Side-chain swaps in a nanobody against a succinylglutamate desuccinylase/aspartoacylase family protein

The target is a succinylglutamate desuccinylase/aspartoacylase family protein from Enterobacterales: MRNLFAPSLINTASQPADPSLQVFIPAGGNLLSPGDGWFEPVVEIGDEVQAGDLAGWLHRLSEPEAIPQAIHFKVKGRVYSQRTFGATSQGNSLAVLVQNLSNKERS

The starting binder is a nanobody, numbered sequentially rather than by an antibody scheme: QLQLVESGGGLVQAGGSLRLSCTASGSPYLMGWFRQGPGKEREFVASIPWGGGPPYYVDSVKGRFTISRDNAKNTLYLQMNSLKSEDTAVYYCAAITNSHSRTYDHWGKGTRVTVSS

Modelled complex:
């Protein structure tokens, strides 16, 4: 809902150099924070990930000694953007995945 | 070397319950359950960090499945309630042993769950 229009949709640096390299955000590709806290990513922009791979850890600032929550990607893709190590609120985007348009998908 | 052994699978009617167990020979940083249904790719189900903490679930099982650990027994559980035919799968216990890894690197052999109508 709130982060359907995540930073990747507003990113002004994303003009394709080659139209054949078009990408899209798959359903589930906008990974959202389940709560308020401090996000510690374990991936980098450009990484290829599978559904179920660990994306990072959400540390709850209200419970700094608590074990953080493991946050997982819901679909496969390439990390297009991610929140850097830092504060986030429930519903904020933690990472956005893209997939390449394939010849199979275009046909 | 980490060893993971699942048990608790079986045949159950839709709407029923099963509890899966996974005994670990060590204490990995993150443990989880995956499943692979007939003709499907393996998919993530739930995870829980070492020492407990907040679990994480795929949306399709939220509210029906509960992951938990008994650290004294090095045992991971998956309580599965309100089972549906689409929950039929081989369920795998898995672990991440390196705190900076994103990929589950240790896997059990799996335990089969069949949900009949």
């Amino acid at each position: 809902m709130r982060n359907l229009f995540a930073p990747s949709l507003i990113n002004t640096a994303s003009q394709p150099a080659d139209p054949s390299l078009q990408v899209f955000i798959p359903a589930g590709g906008n990974l959202l924070s389940p709560g308020d806290g401090w996000f510690e990513p374990v991936v980098e922009i450009g990484d290829e990930v599978q559904a179920g791979d660990l994306a990072g850890w959400l540390h709850r600032l209200s419970e700094p000694e608590a074990i953080p929550q493991a946050i997982h990607f819901k679909v496969k893709g390439r990390v297009y953007s991610q929140r850097t190590f830092g504060a986030t609120s429930q519903g904020n985007s933690l990472a956005v995945l893209v997939q390449n348009l394939s010849n199979k998908e275009r046909s | 070397q980490l060893q993971l052994v699942e048990s608790g699978g079986g045949l159950v009617q839709a709407g029923g319950s099963l509890r899966l167990s996974c005994t670990a020979s060590g204490s990995p940083y993150l443990m989880g359950w995956f499943r692979q249904g007939p003709g499907k790719e393996r998919e993530f189900v739930a995870s829980i960090p070492w020492g407990g903490g907040p679990p994480y679930y795929v949306d399709s099982v939220k509210g029906r499945f509960t992951i938990s650990r008994d650290n004294a027994k090095n045992t991971l559980y998956l309580q599965m309630n309100s089972l549906k035919s689409e929950d039929t799968a081989v369920y795998y216990c898995a672990a991440i042993t390196n705190s900076h890894s994103r990929t589950y690197d240790h896997w059990g052999k799996g335990t089969r769950v069949t949900v009949s109508s």

All structures and binding outcomes here are computed predictions, and none has been checked by experiment.

1. What happens when the binder takes S47K, G52T and P55Y together? In the starting design, our first baseline, Ser47 hydrogen-bonds to target His72, Gly52 grazes target Ile67, and Pro55 makes a backbone hydrogen bond to target Gln69. Result: The variant ranks far worse and has no reliable bound pose. A long lysine may not fit where serine meets His72, but any of the swaps could be responsible.

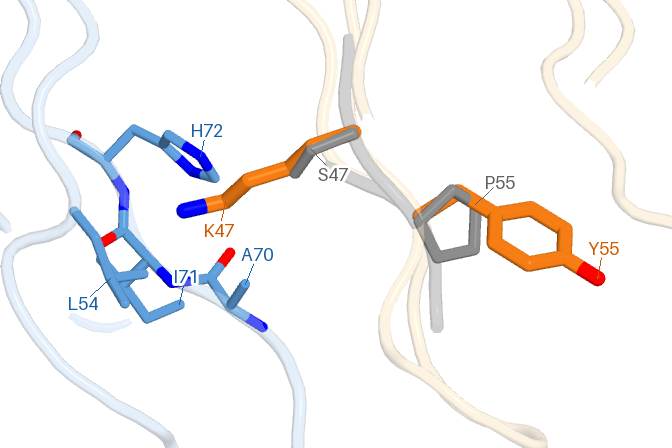
S47K and P55Y on the baseline pose near target Leu54, Ala70 and His72, with old side chains gray, new ones orange and target residues blue. Each close-up shows one of several predicted models, with close polar atoms joined by dashes; the text counts only contacts that most of the models share.

2. Can glutamine stand in for arginine in R102Q? Binder Arg102 lies against target Val43, Asp47, Val49 and Leu54, forms a salt bridge with Asp47, and hydrogen-bonds to the backbones of Glu48 and Leu54. Result: Predicted affinity is far lower, and the binder cannot be placed with confidence. The smaller glutamine probably covers this partly hydrophobic patch poorly; the trial does not show that the charge itself is needed.

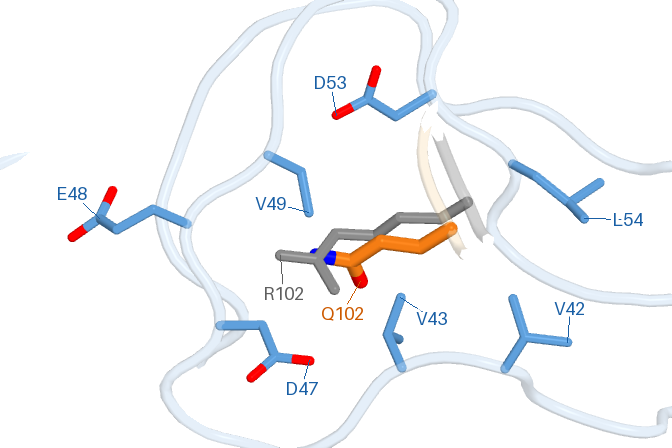
R102Q beside target Val43, Asp47, Glu48, Val49 and Leu54.

3. How does a different ring fare in Y104H? Binder Tyr104 makes a hydrogen bond to target His72. Result: It ranks far worse, with no dependable model of the complex. Histidine can also form hydrogen bonds, so its shorter reach and smaller surface are the likelier problems.

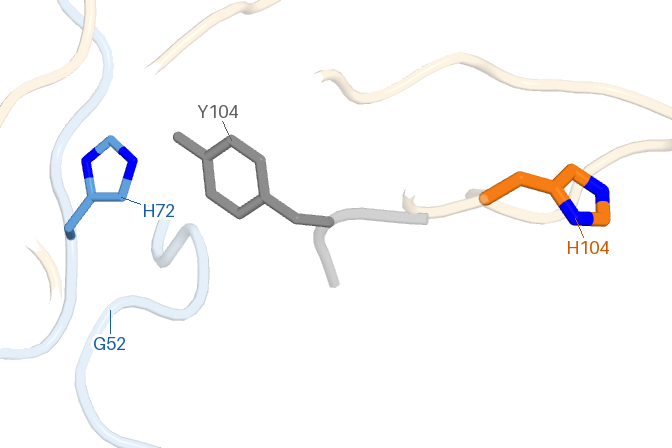
Y104H on the baseline pose, with target Gly52 and His72.

4. What does Y56K do by trading a ring for a charged chain? Binder Tyr56 rests on target Ala70, Ile71 and His72. Result: Predicted affinity is much lower, and the binding pose is uncertain. A flexible lysine plausibly cannot replace the flat surface that tyrosine offers this stretch of the target.

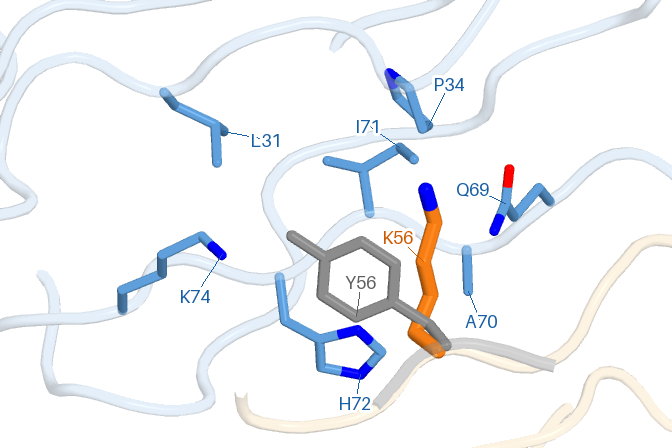
Y56K on the baseline pose, near target Ala70, Ile71, His72 and Lys74.

5. What if that position takes leucine, in the combination P55F, Y56L and T103R? Binder Pro55 bonds through its backbone to target Gln69, Tyr56 covers target Ala70 to His72, and Thr103 only brushes target Asp53. Result: The combination ranks far worse and yields no convincing pose. Losing the tyrosine ring or the proline's rigidity could explain this, though the effects cannot be separated.

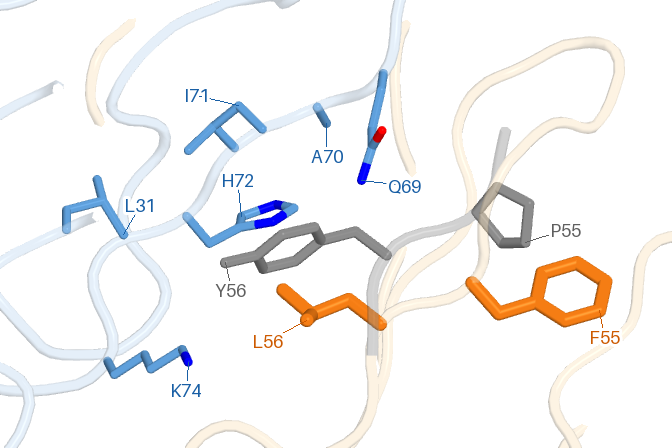
Y56L and P55F near target Gln69, Ala70, Ile71 and His72.

6. How do P54H, P55L and R102K compare with the baseline? Binder Pro54 sits against target Ile67 and Gln69, Pro55 bonds to that same glutamine, and Arg102 spans the patch around target Asp47. Result: Predicted affinity is far lower, with no trustworthy placement of the binder. Keeping a positive charge at 102 is not enough in this combination, and removing adjacent prolines may also loosen their loop.

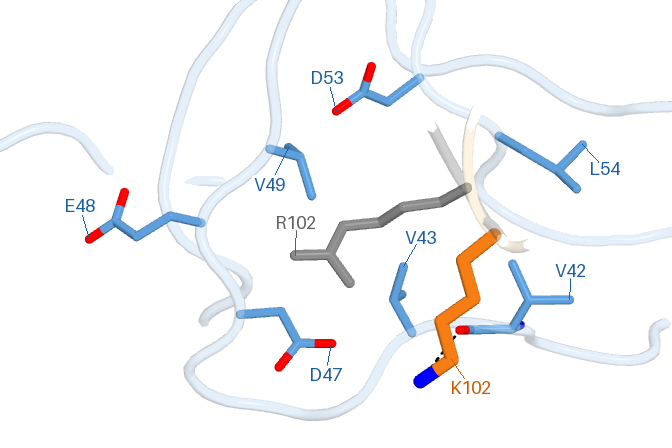
R102K with target Val43, Asp47, Glu48, Val49 and Leu54.

7. What comes of a larger ring at 104, in Y104W? The binder's tyrosine here hydrogen-bonds to target His72. Result: The variant ranks far better and becomes the baseline. Trp104 lies against His72 and hydrogen-bonds to the backbone of target Gly52. Elsewhere, binder Ser99 gains a backbone hydrogen bond to target Trp57, while binder Leu30 loses contact with target Leu54. The indole seems to suit this site because it combines a broad face with a hydrogen-bond donor, over a span that histidine cannot match.

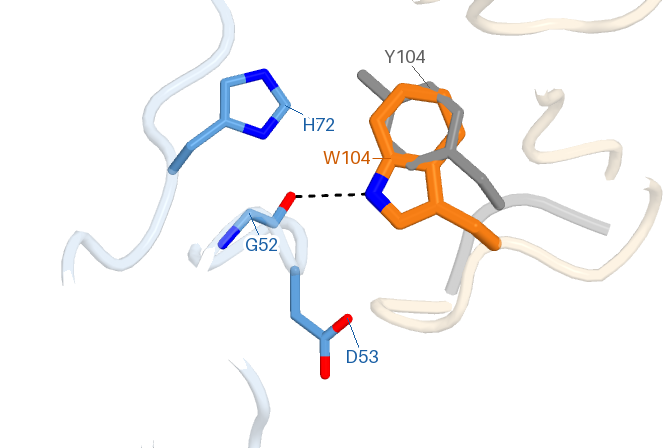
Y104W beside target Gly52, Asp53 and His72.

8. With Trp104 in place, how does Y56K fare? In this baseline, binder Tyr56 leans on target His72. Result: Once again the swap ranks far worse, and no reliable pose emerges. The same outcome in both backgrounds suggests that tyrosine provides support, or lysine brings a penalty, that Trp104 cannot make up for.

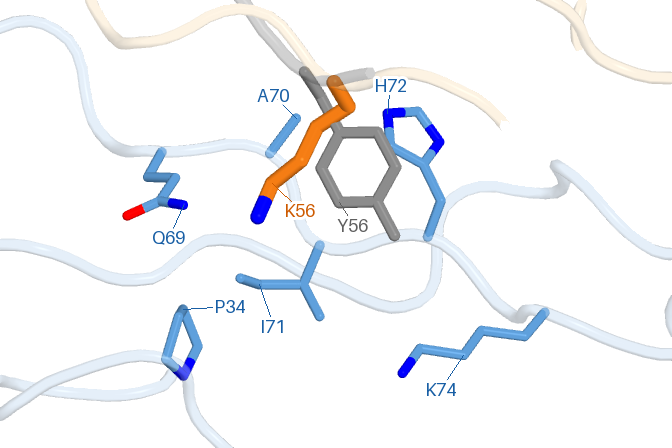
Y56K near target Ala70, Ile71, His72 and Lys74.

9. What is the effect of the hydrophobic set Y29M, S99L and H100F? Binder Tyr29 contacts target Trp57, Ser99 makes a backbone hydrogen bond to it, and His100 lightly touches target Glu40 and Val42. Result: Predicted affinity is much lower, and the complex cannot be modeled confidently. Greasy side chains may be ill suited near Glu40, or Trp57 may need its tyrosine neighbor, but no single swap can be blamed.

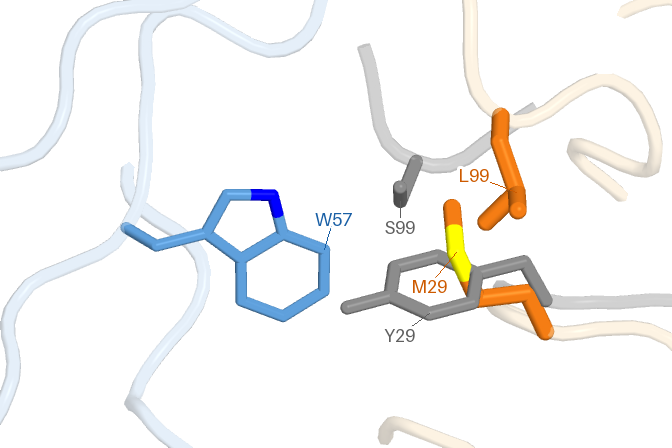
S99L and Y29M around target Trp57.

10. What if position 99 alone changes, through S99R? Binder Ser99 meets the target through its backbone hydrogen bond to Trp57. Result: Predicted affinity is higher, and the swap joins Y104W in the baseline. Arg99 keeps the backbone bond, lies against Trp57 and forms a salt bridge with target Glu40. Arginine probably helps because it is long enough to cover part of the ring while delivering a positive charge to the acid.

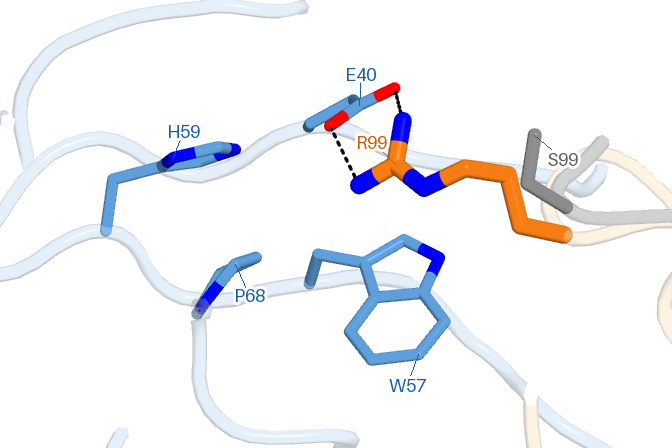
S99R with target Glu40, Trp57, His59 and Pro68.

11. How does the interface respond to L30Y? Binder Leu30 nestles against target Trp57 and Ala70. Result: The design ranks far worse, with its pose left unresolved. Leucine appears to fill a snug hydrophobic space, where a longer, rigid ring with a polar tip would be hard to accommodate.

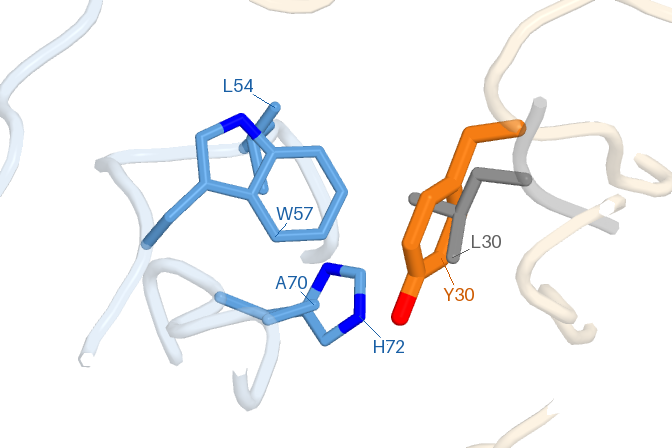
L30Y on the baseline pose, among target Leu54, Trp57, Ala70 and His72.

12. Where do G53V, Y56T and R102I leave the design? Binder Gly53 grazes target Ile67, and Tyr56 rests on target His72. Binder Arg102 covers target Val43, Asp47 and Leu54, with its salt bridge and backbone bonds intact. Result: It ranks worse than the baseline. Val53 still only grazes Ile67, while Thr56 touches His72 and bonds to the backbone of target Ala70. Ile102 contacts target Val42, Val43 and Asp53 and keeps the backbone bond with Leu54, but loses the links to Asp47 and Glu48. Those losses, or the missing ring at 56, may account for the drop.

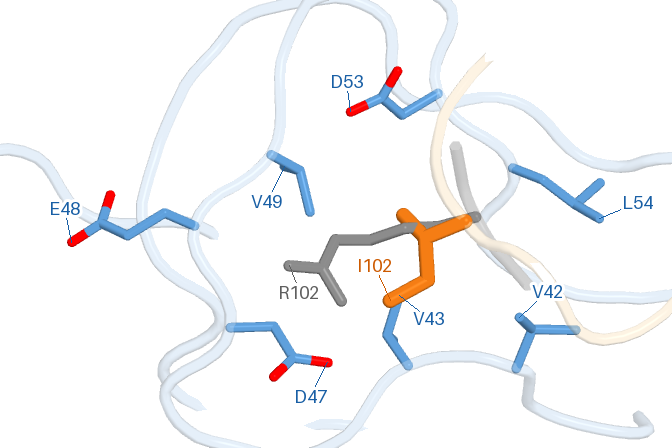
R102I near target Val42, Val43, Asp47, Asp53 and Leu54.

13. Does another positive charge, from H100R, make a difference? Binder His100 has only glancing contact with target Glu40 and Val42. Result: Predicted affinity is about the same, so the baseline keeps histidine. Arg100 skims Val42 and forms no salt bridge, which suggests that a charge adds little unless it is positioned to meet a partner.

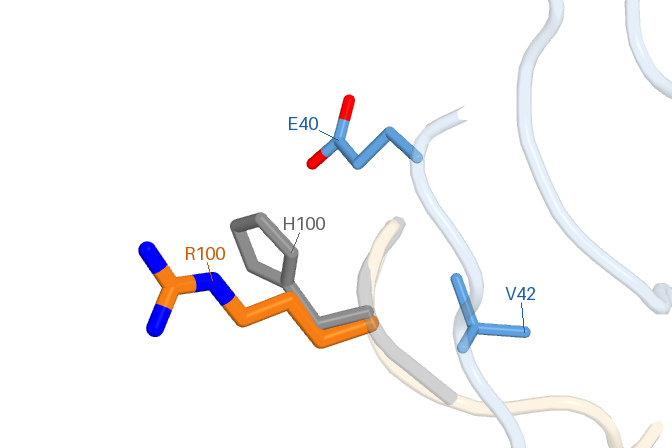
H100R beside target Glu40 and Val42.

14. What happens when N98S and R102Y accompany H100R? Binder Asn98 has no consistent target contact, His100 brushes target Glu40 and Val42, and Arg102 occupies the patch around target Asp47. Result: The ranking is essentially unchanged, and the baseline stays. Ser98 and Arg100 engage little or not at all, and binder Arg99 loses its backbone bond to target Trp57. Tyr102 gives up the salt bridge and the bond to target Glu48, but spreads over target Val43, Asp47, Val49, Asp53 and Leu54, keeping the backbone bond with Leu54. Broad coverage by a ring may therefore substitute for charge.

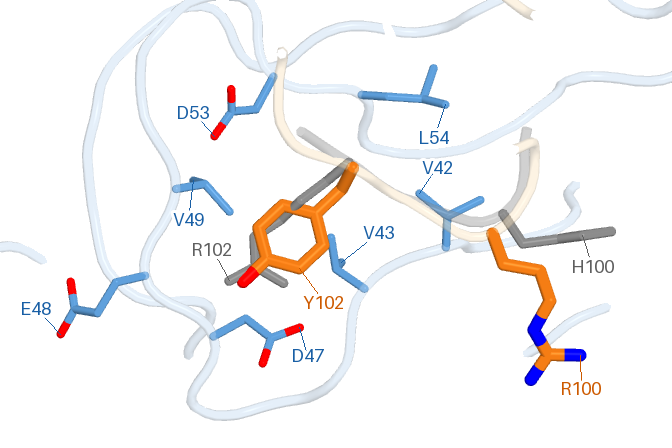
R102Y and H100R with target Val42, Val43, Asp47, Val49 and Leu54.

15. What follows from the consecutive swaps S101F, R102H and T103R? Binder Ser101 just reaches target Val42 and Leu54, Arg102 pairs with target Asp47 and bonds to the Glu48 and Leu54 backbones, and Thr103 has no stable contact. Result: This variant ranks better, and all three swaps enter the baseline. Phe101 remains at the fringe. His102 lacks the salt bridge but keeps both backbone bonds and sits against target Val43, Asp47, Val49 and Asp53. Arg103 adds its own hydrogen bond to the Glu48 backbone. A polar ring with a positive neighbor plausibly suits this acidic, partly hydrophobic surface, though the credit belongs to the set.

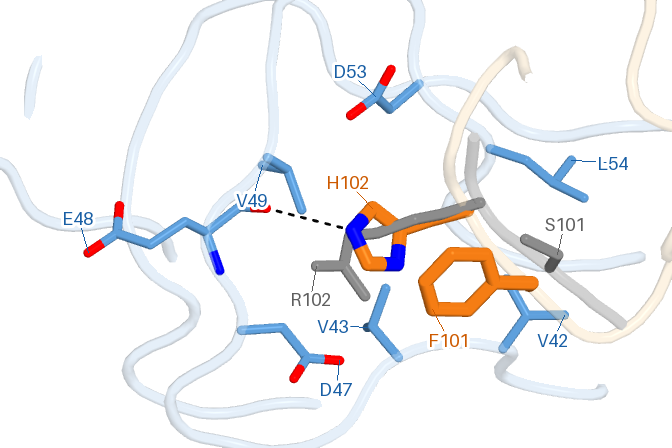
R102H and S101F near target Val42, Val43, Asp47, Glu48 and Leu54.

16. How does the binder take an acid at position 53, in G53D? Its Gly53 makes only slight contact with target Ile67. Result: Predicted affinity holds about level, and the swap is not kept. The new aspartate likewise just brushes Ile67, while binder Pro54 picks up contact with target Pro68. This side chain probably lies too near the edge of the interface to matter much.

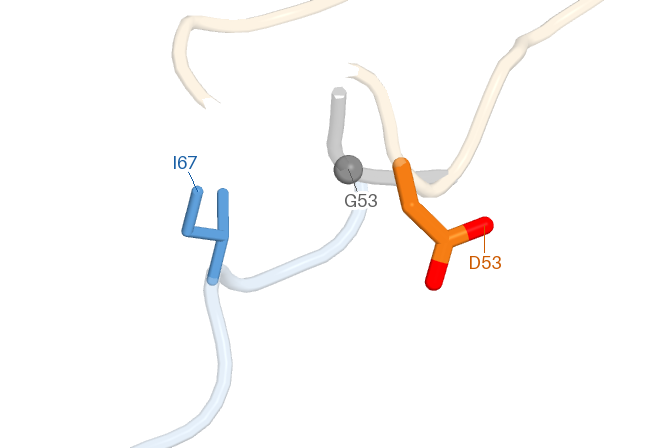
G53D next to target Ile67.

17. What happens when R99G removes a side chain altogether? Binder Arg99 forms a salt bridge with target Glu40, lies on target Trp57 and bonds to it through the backbone. Result: Predicted affinity is lower. Gly99 retains only the backbone bond, and a new hydrogen bond from binder His100 to Glu40 apparently does not cover the loss. Together with trial 10, this points to a contribution from the arginine side chain itself.

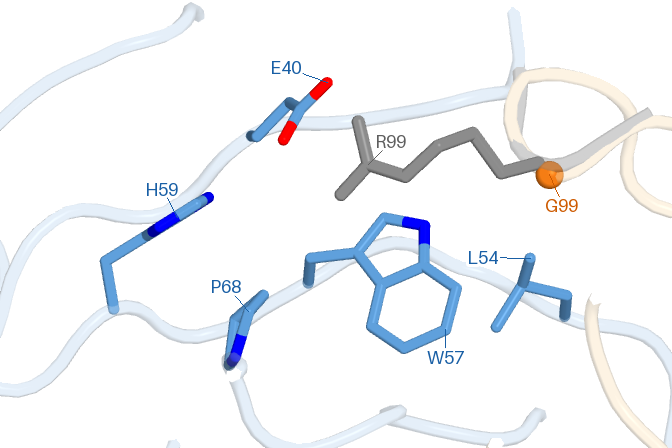
R99G with target Glu40, Leu54, Trp57 and His59.

18. How do L30E, G52Y and Y56E play out together? Binder Leu30 contacts target Trp57 and Ala70, Gly52 skims target Ile67, and Tyr56 lies against target His72. Result: The variant ranks far worse. Both glutamates hydrogen-bond to His72, and Tyr52 meets target Arg60 and Gln69. However, binder Phe44 and Ser47 lose their hold on His72, and binder Pro49 leaves Ile67. The new polar bonds seem a poor exchange for the lost packing, perhaps because burying charged groups is costly.

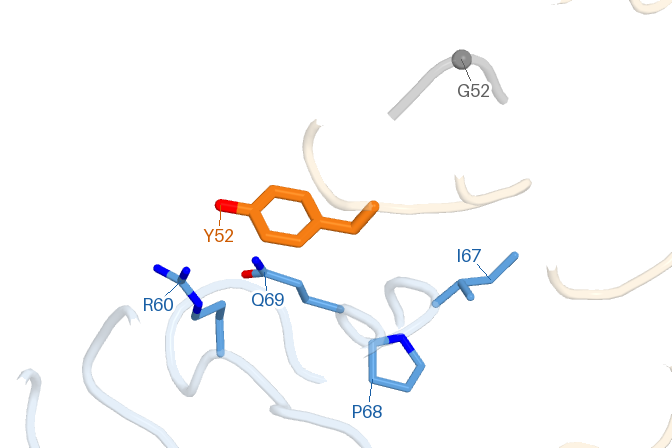
G52Y with the baseline binder laid onto the variant's pose, near target Arg60, Ile67, Pro68 and Gln69.

19. What do L30P, P54N and R103E bring? Binder Leu30 sits against target Trp57 and Ala70, Pro54 rests on target Gln69, and Arg103 bonds to the backbone of target Glu48. Result: Predicted affinity is far lower, and no credible pose is found. Proline may distort the backbone at 30, and glutamate at 103 may be repelled by the target's nearby acids, but neither explanation is tested alone.

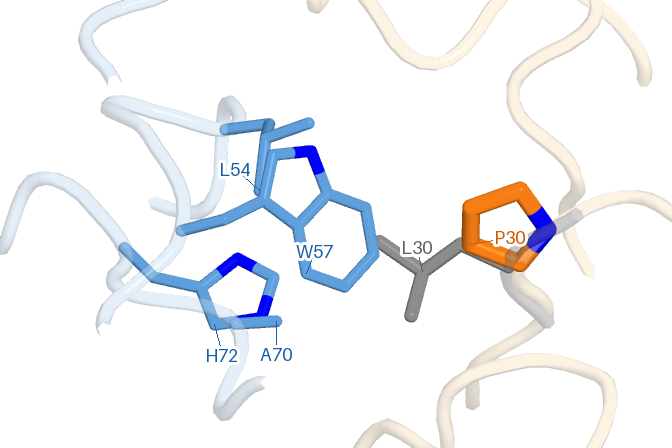
L30P on the baseline pose, with target Leu54, Trp57, Ala70 and His72.

The best design overall comes from trial 15. It carries S99R, S101F, R102H, T103R and Y104W, ranks far better than the start, and has a confidently predicted interface.

Its sequence is: QLQLVESGGGLVQAGGSLRLSCTASGSPYLMGWFRQGPGKEREFVASIPWGGGPPYYVDSVKGRFTISRDNAKNTLYLQMNSLKSEDTAVYYCAAITNRHFHRWDHWGKGTRVTVSS

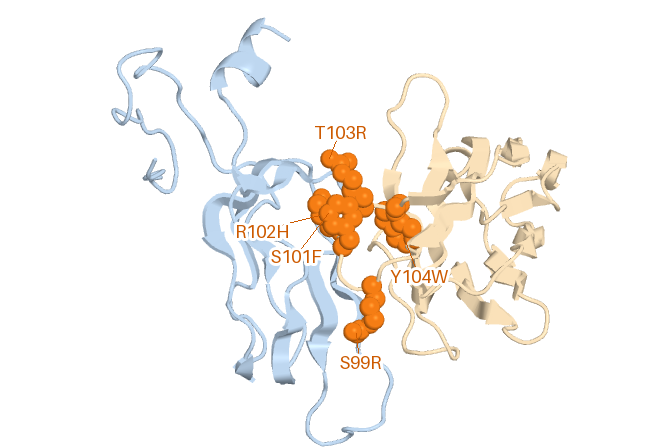
The whole final complex, with the target pale blue, the binder pale orange and the side chains that differ from the start as orange spheres.

What, then, does this target want from a binder? Around target His72, the predictions favor aromatic side chains: tryptophan at binder position 104, which also bonds to the target's Gly52 backbone, and tyrosine at 56. Around target Trp57, they favor leucine at 30 and an arginine at 99 that reaches target Glu40. Binder Phe44 and Ser47 also meet His72, Pro49 and Trp50 cover target Trp57 and Ile67, Pro54 meets target Gln69, and Ile96 touches target Leu54, although none of these binder residues is tested alone.

On the patch formed by target Val43, Asp47 and Val49, the predictions favor a side chain with a flat group at binder position 102, along with a backbone bond to target Leu54. Arginine serves, as do tyrosine and histidine in the combinations tried, so the salt bridge appears optional. The best-ranked arrangement pairs His102 with Arg103. Binder positions 53 and 100 look more permissive.

The predictions argue against lysine at 56, tyrosine at 30, glycine at 99, glutamine at 102 and histidine at 104. Less certainly, since the swaps come in groups, they also argue against acids at 30, 56 and 103 and against replacing the prolines at 54 and 55.